Student: Which surface does the binder cover on this alpha/beta hydrolase from Erysipelotrichales?
Target: MDWVVNELKPMIDQKYRTIPFRECTGIGGSSMGGLMAFYTVIRYNQLFSKAACLSPALSLCIHQLQEEMNHHDLNKDTRVYWSFGTGEVSNVQFFLKNIQLFNDEIVRREAQSYIHIVRNGGHNEATWGKQNQLYFDVLWK
Starting binder: MRRRSGLRILRFRLLDEFEFREDVTLRIFEITVIDDDGDEFLMVEVEEARTGQRLFLINRLRPN

Modelled complex:
Amino acid sequence: MDWVVNELKPMIDQKYRTIPFRECTGIGGSSMGGLMAFYTVIRYNQLFSKAACLSPALSLCIHQLQEEMNHHDLNKDTRVYWSFGTGEVSNVQFFLKNIQLFNDEIVRREAQSYIHIVRNGGHNEATWGKQNQLYFDVLWK
Amino acid sequence: MRRRSGLRILRFRLLDEFEFREDVTLRIFEITVIDDDGDEFLMVEVEEARTGQRLFLINRLRPN
């Protein structure tokens, strides 16, 4: 994650007309990128106010994510979008349970969290690429 | 209201493609979009070529 925050983001802000305030800055991703997006919005909440977490691989880091949340304040204007496709695995409830765990904590802290279930969606770009409009609306409107 | 933001792509181009480490190739895309309110956003998307997994940054842009 260090490369994104320490190199990519600064390079983008230097080269483009970005408004660098946290309220104008979001991160997102799919699978491992979805996990990384959530971790980043929690760990760097002073830099990012919005995260789109598509089919996030949360099971790899449940306790680490909980510890990270315990050590950081979460600004109430923070917005997190989650999605998961029901066709990704046979045990859909296991993956939804992990998302619900963090959704509930975000809501308890009075920030915003939204879960979109993609009926028959897979763990693939075909499912993720169709969601741009939806997570944009959730996070930015 | 049920009116959805109508995102329009103003620019979509490949910025770079490189081997980040052994067997990991990244593609970096610049995607500029504009919504129904005329607000412009930059999305910089990093795609891992083998899996299609993506990480992206989105930032609101200043007007020209």

Tutor: It lies along the target's strand from Thr25 to Ser30, between helices bearing Leu8 and Phe136, and reaches the loop around Arg17. All structures and outcomes here are computer predictions, not measurements. Replacements are in the binder, and the residues they contact belong to the target.

Student: The first trial combines D37E, I58N and R60Y. Asp37 forms a salt bridge with Lys141, Ile58 pairs backbones with Gly26 and touches Trp140, and Arg60 pairs with Ile19 and Cys24. What happens?

Tutor: A large predicted loss. Glu37 loses its partner, Tyr60 rests on Thr18, and Asn58 takes over the contacts binder Asn59 had. That suggests the binder's fourth strand slips out of register.

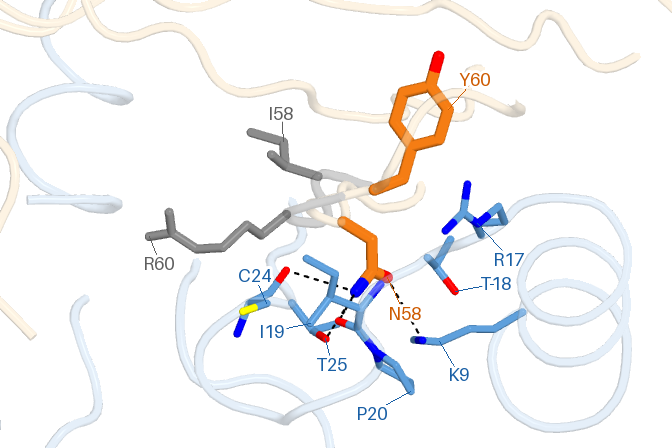
I58N and R60Y near target Thr18, Ile19, Cys24 and Thr25, with old side chains gray, new ones orange and target residues blue. Each close-up shows one of several predicted models, with close polar atoms joined by dashes; the description keeps to bonds found in a majority of the models.

Student: What about R54Y? Arg54 bonds to Ser30 through its backbone and makes a salt bridge with Glu125.

Tutor: Predicted binding is about the same. The pose shifts, but Tyr54 keeps the backbone pairing, so the salt bridge seems dispensable.

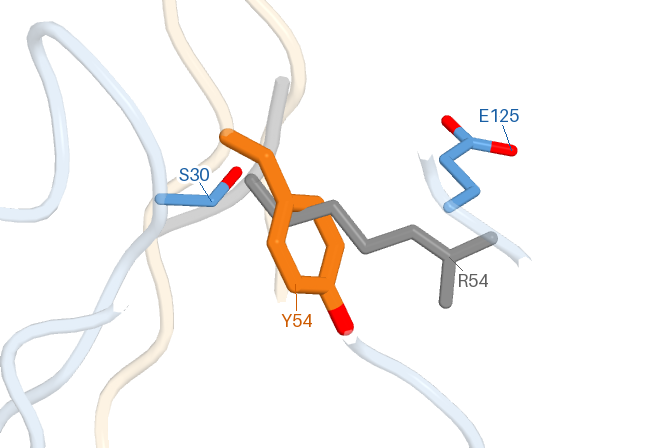
R54Y beside target Ser30 and Glu125.

Student: And S5D, where the serine's backbone bonds to Gln133 and Asp137?

Tutor: No real change is predicted. Asp5 only grazes Gln133, so those bonds probably contribute little.

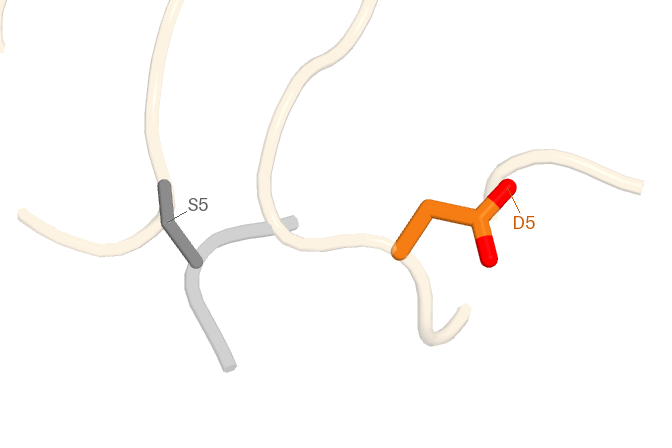
S5D, with the old binder laid onto the new pose and no target residue close enough to draw.

Student: Suppose S5G and R54N come with N59Q. Besides the Ser5 and Arg54 contacts, Asn59 bonds to Lys9, Thr25 and the backbone of Ile19 and Cys24.

Tutor: The prediction stays level. Gly5 still bonds to Gln133, Asn54 bonds to Ser30 and Glu125, and Gln59 keeps those partners except Lys9. The polar network largely survives, which may explain the tolerance.

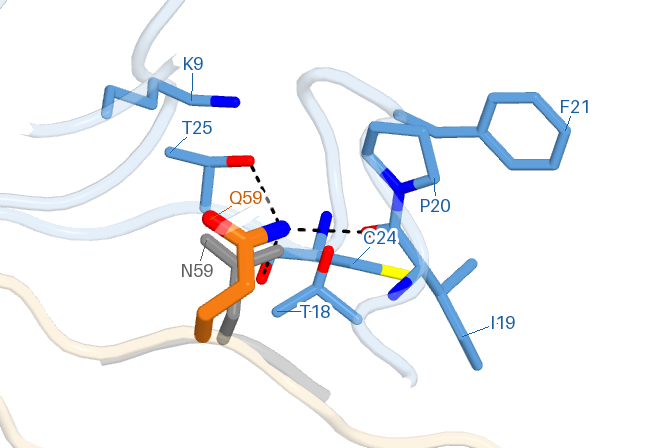
N59Q among target Lys9, Ile19, Cys24 and Thr25.

Student: Leu61 rests against Arg17 and Thr18. How does L61F fare?

Tutor: It is expected to be a weaker binder. Phe61 finds no lasting contact and the pose moves, perhaps because the ring fits this loop poorly.

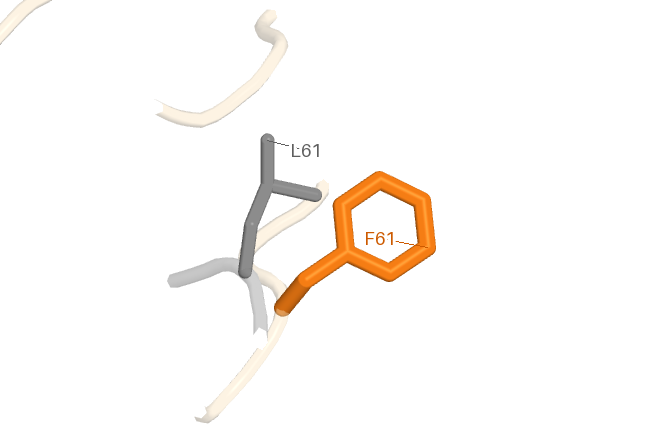
L61F, with the old binder laid onto the new pose and no target residue within drawing range.

Student: Next come R4Q, L7F and D35E. Arg4 grazes Asp137, Leu7 contacts Gln133 and Phe136, and Asp35 touches Phe136 and pairs with Lys141.

Tutor: Neither gain nor loss is predicted. Gln4 and Glu35 make no lasting contact, while Phe7 lies against Asn132, Gln133 and Phe136. New packing may offset the lost salt bridge. The starting design remains the current lead.

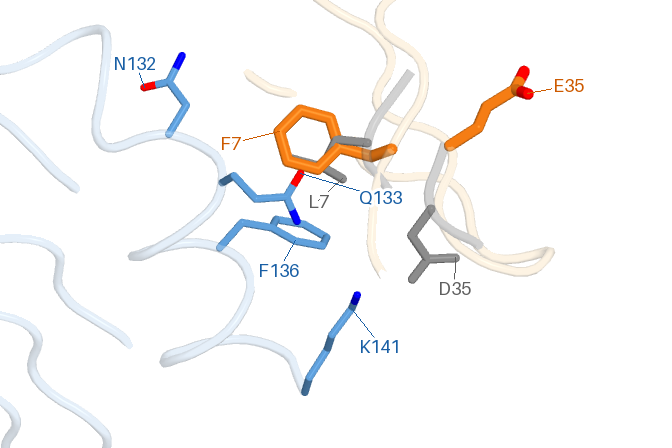
L7F and D35E near target Asn132, Gln133, Phe136 and Lys141.

Student: What of V44W, F56N and P63D? Val44 touches Ile12, Pro63 brushes Arg17, and Phe56 pairs with Gly28 while covering Gly29 and Tyr135.

Tutor: The predicted loss is large, and the binder has no reliable placement, so new contacts cannot be read. Crowding by tryptophan or removal of the Phe56 ring could each contribute.

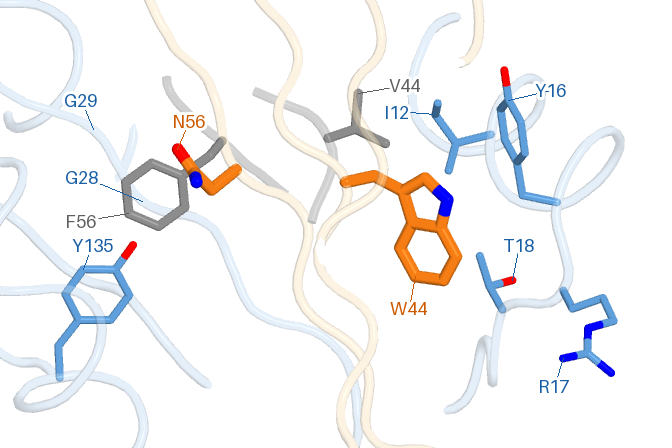
V44W and F56N with target Ile12, Gly28, Gly29 and Tyr135.

Student: Leu42 sits against Tyr16. What does L42Y do?

Tutor: It brings a predicted gain and becomes the current lead. Tyr42 merely brushes Arg17, but the pose shifts and binder Leu7 reaches Asp137, Trp140 and Lys141. Any benefit seems indirect, since the tyrosine's own contacts don't explain it.

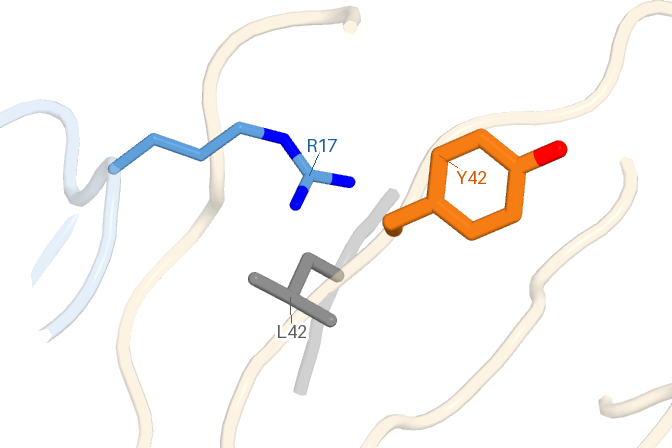
L42Y near target Arg17, with the old binder laid onto the new pose.

Student: With Tyr42 in place, what about Q53S? Gln53 now lightly touches Ser30 to Met32, Glu125 and Trp128.

Tutor: Predicted binding holds steady. Ser53 also just skims the surface, so little seems to be exchanged.

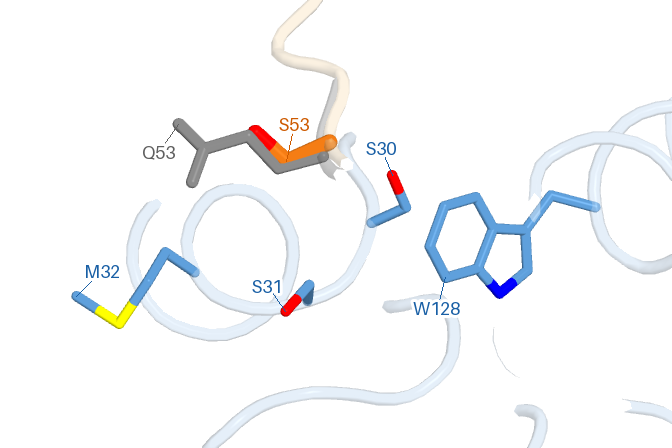
Q53S near target Ser30, Ser31, Met32 and Trp128.

Student: Consider S5A, R21E and P63A. Ser5 and Pro63 graze Asp137 and Arg17 respectively, while Arg21 lies on Trp3 and pairs with Glu7.

Tutor: This is expected to be a much weaker binder. Ala5 loses touch, Ala63 still grazes Arg17, and Glu21 puts negative charge beside Glu7. Turning attraction into repulsion is the likeliest cause, though it isn't tested alone.

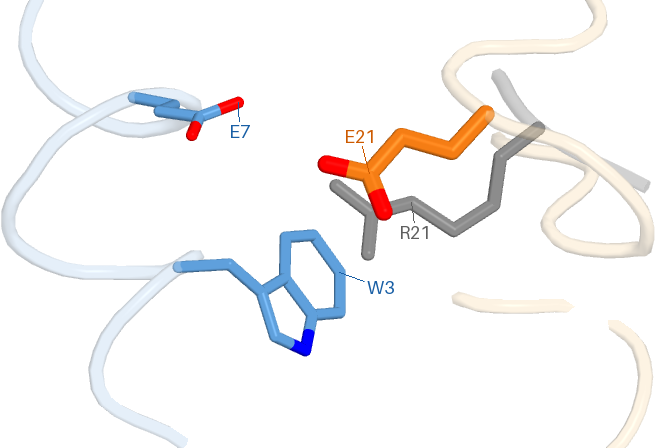
R21E beside target Trp3 and Glu7.

Student: And N59Q by itself, where Asn59 bonds to Lys9, Thr25 and the loop backbone?

Tutor: It makes no appreciable predicted difference. Gln59 gives up Lys9 but keeps Thr25, Ile19 and Cys24, so either amide appears to serve.

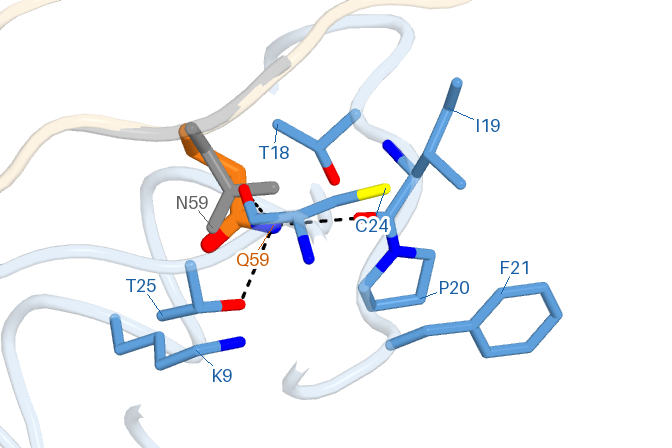
N59Q with target Lys9, Thr18, Ile19, Cys24 and Thr25.

Student: How about I28V, M43F and R60E? Ile28 touches Tyr16, Met43 touches Phe136 and Trp140, and Arg60 pairs with Ile19 and Cys24 while reaching Trp140.

Tutor: The result is expected to be a stronger binder, and all three carry forward. Val28 and Phe43 keep the same partners, Glu60 keeps the backbone pairing, and binder Arg4 gains Trp140 and Lys141. A ring plausibly suits that aromatic patch, but the credit cannot be divided.

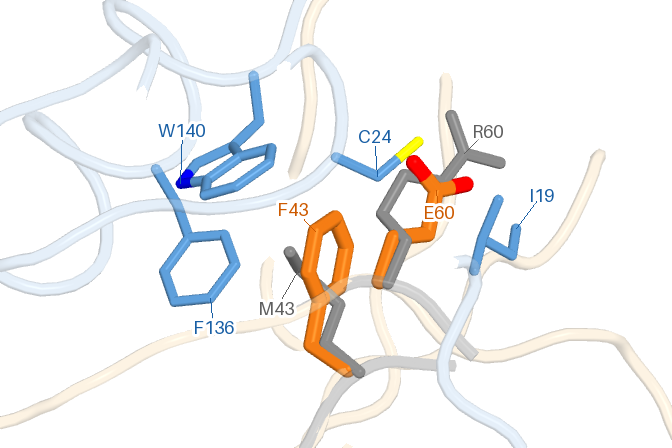
M43F and R60E with target Phe136, Trp140, Ile19 and Cys24.

Student: Now E45K joins Q53S and N59Q. Glu45 grazes Tyr135, Gln53 skims the Ser30 region, and Asn59 has its usual bonds.

Tutor: A predicted gain makes this the current lead. Lys45 bonds to Asn132 and Tyr135, Ser53 to the backbone of Ser30, Met32 and Gly33, and Gln59 behaves as before. The latter two replacements were neutral singly on an earlier lead, which hints at the lysine, though they may act together.

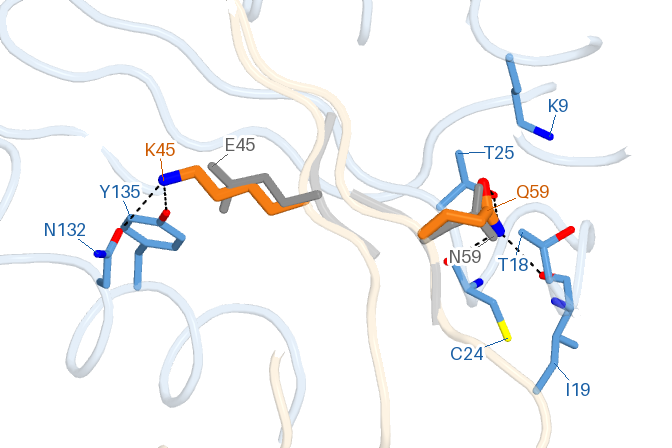
E45K and N59Q with target Asn132, Tyr135, Cys24 and Thr25.

Student: What does F56E do? Phe56 pairs with Gly28 and covers Gly29, Ala52 and Tyr135.

Tutor: It gives a predicted loss. Glu56 keeps the pairing and bonds to Tyr135, but leaves Gly29 and Ala52. Glycines expose a flat surface that a ring probably covers better than a carboxylate, which is costly to bury.

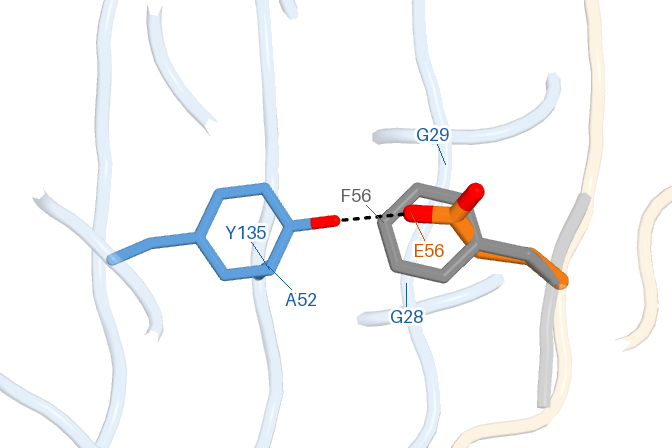
F56E over target Gly28, Gly29, Ala52 and Tyr135.

Student: Take R4L, I31F and L55Q. Arg4 holds Trp140 and Lys141, Ile31 touches Phe136, and Leu55 nestles among Ile27, Gly33, Met36 and Ala37.

Tutor: A much weaker binder is expected. Phe31 keeps Phe136, but Leu4 and Gln55 make only glancing contacts. A polar amide likely suits that greasy pocket poorly, and losing Arg4 may add to the cost.

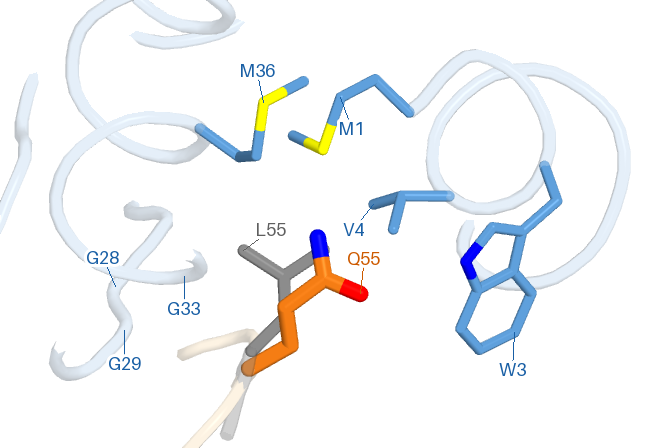
L55Q near target Gly28, Gly29, Gly33 and Met36.

Student: Leu15 leans on Tyr16. What about L15R?

Tutor: The prediction hardly moves. Arg15 leans there too, presumably using its long hydrocarbon stem as leucine would.

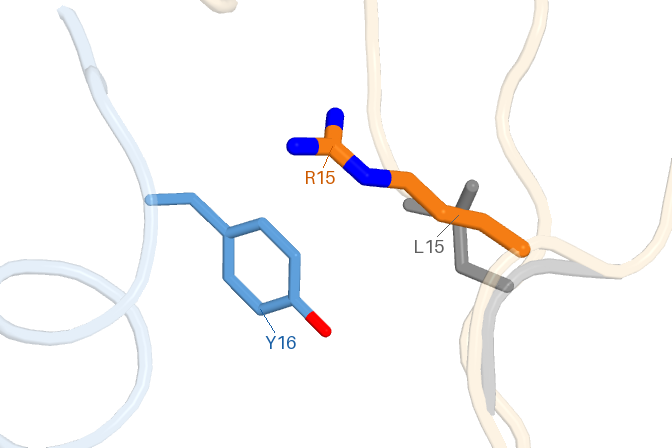
L15R against target Tyr16.

Student: And R4Q, Q59M and N64D? Arg4 holds Trp140 and Lys141, Gln59 bonds to Thr25 and the loop backbone, and Asn64 brushes Arg17.

Tutor: Together they produce a predicted loss, even though Asp64 gains a salt bridge with Arg17. Gln4 disengages while binder Arg3 takes over its contacts. Met59 touches Lys9, Asp13 and Thr18 but cannot make the amide's hydrogen bonds, a plausible cause.

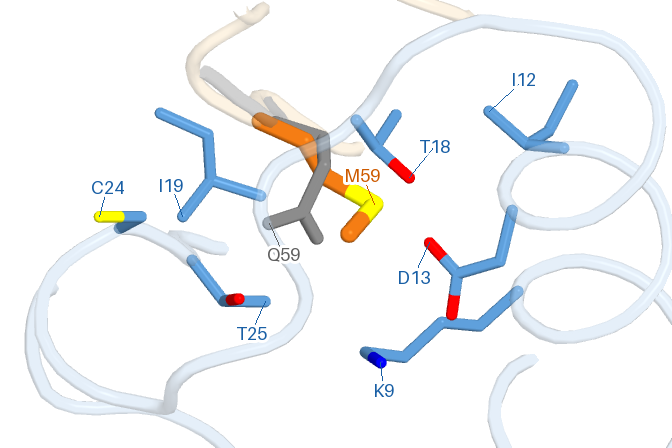
Q59M among target Lys9, Asp13, Thr18 and Thr25.

Student: What follows from R4W, G52V and L55I? Arg4 and Leu55 sit as before, and Gly52's backbone bonds to Glu125.

Tutor: This design is expected to be a weaker binder. Ile55 keeps the pocket contacts, Trp4 only brushes Trp140 and Lys141, and Val52 turns to Ser30 and Trp128. Binder Ser53 loses bonds to Ser30 and Met32, so a disturbed turn may contribute.

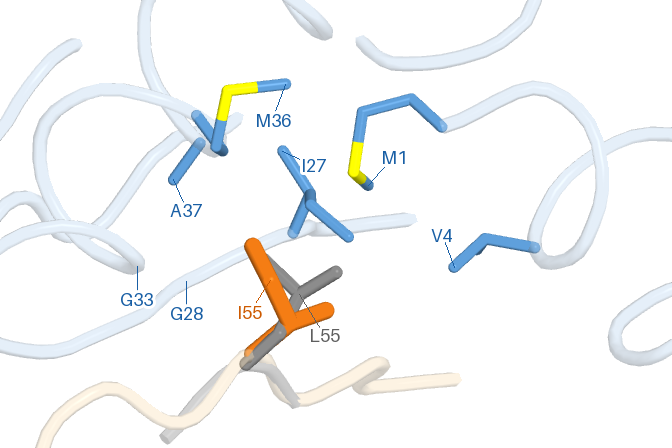
L55I among target Ile27, Gly33, Met36 and Ala37.

Student: Which design is best overall?

Tutor: The one carrying I28V, L42Y, M43F, E45K, Q53S, N59Q and R60E. It is a large predicted gain over the start, with a confidently modelled interface.
Final binder: MRRRSGLRILRFRLLDEFEFREDVTLRVFEITVIDDDGDEFYFVKVEEARTGSRLFLIQELRPN

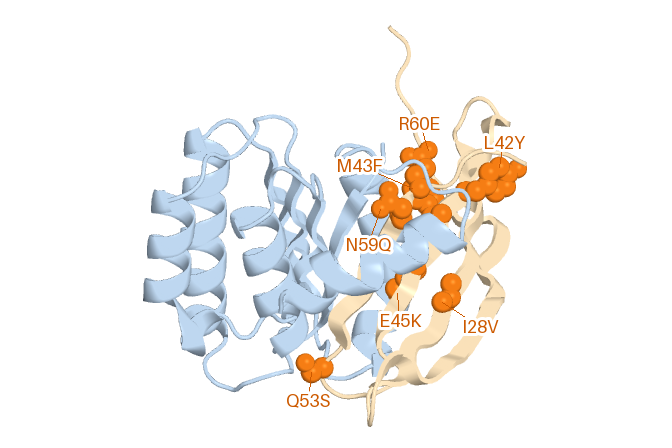
The final complex, with the target pale blue, the binder pale orange and side chains that differ from the start as orange spheres.

Student: So what does this target want from a binder?

Tutor: The predictions favor a strand held in register, with binder positions 54, 56, 58 and 60 pairing backbones with target Ser30, Gly28, Gly26 and Ile19/Cys24. Along it, they favor an aliphatic side chain at 55 for the Ile27 and Met36 pocket, a ring at 56 over the glycines, isoleucine at 58 against Trp140, an amide at 59 and leucine at 61.

Elsewhere they favor tyrosine at 42 and, with evidence only from combined replacements, phenylalanine at 43 against Phe136 and Trp140, lysine at 45 by Asn132 and Tyr135, and arginine at 21 facing Glu7. Positions 5 and 15 and the side chain at 54 look tolerant.

They disfavor glutamate at 56 and phenylalanine at 61. Less certainly, avoid polar replacements at 55 or 58, an acid at 21, methionine at 59, and added bulk at 44 or 52.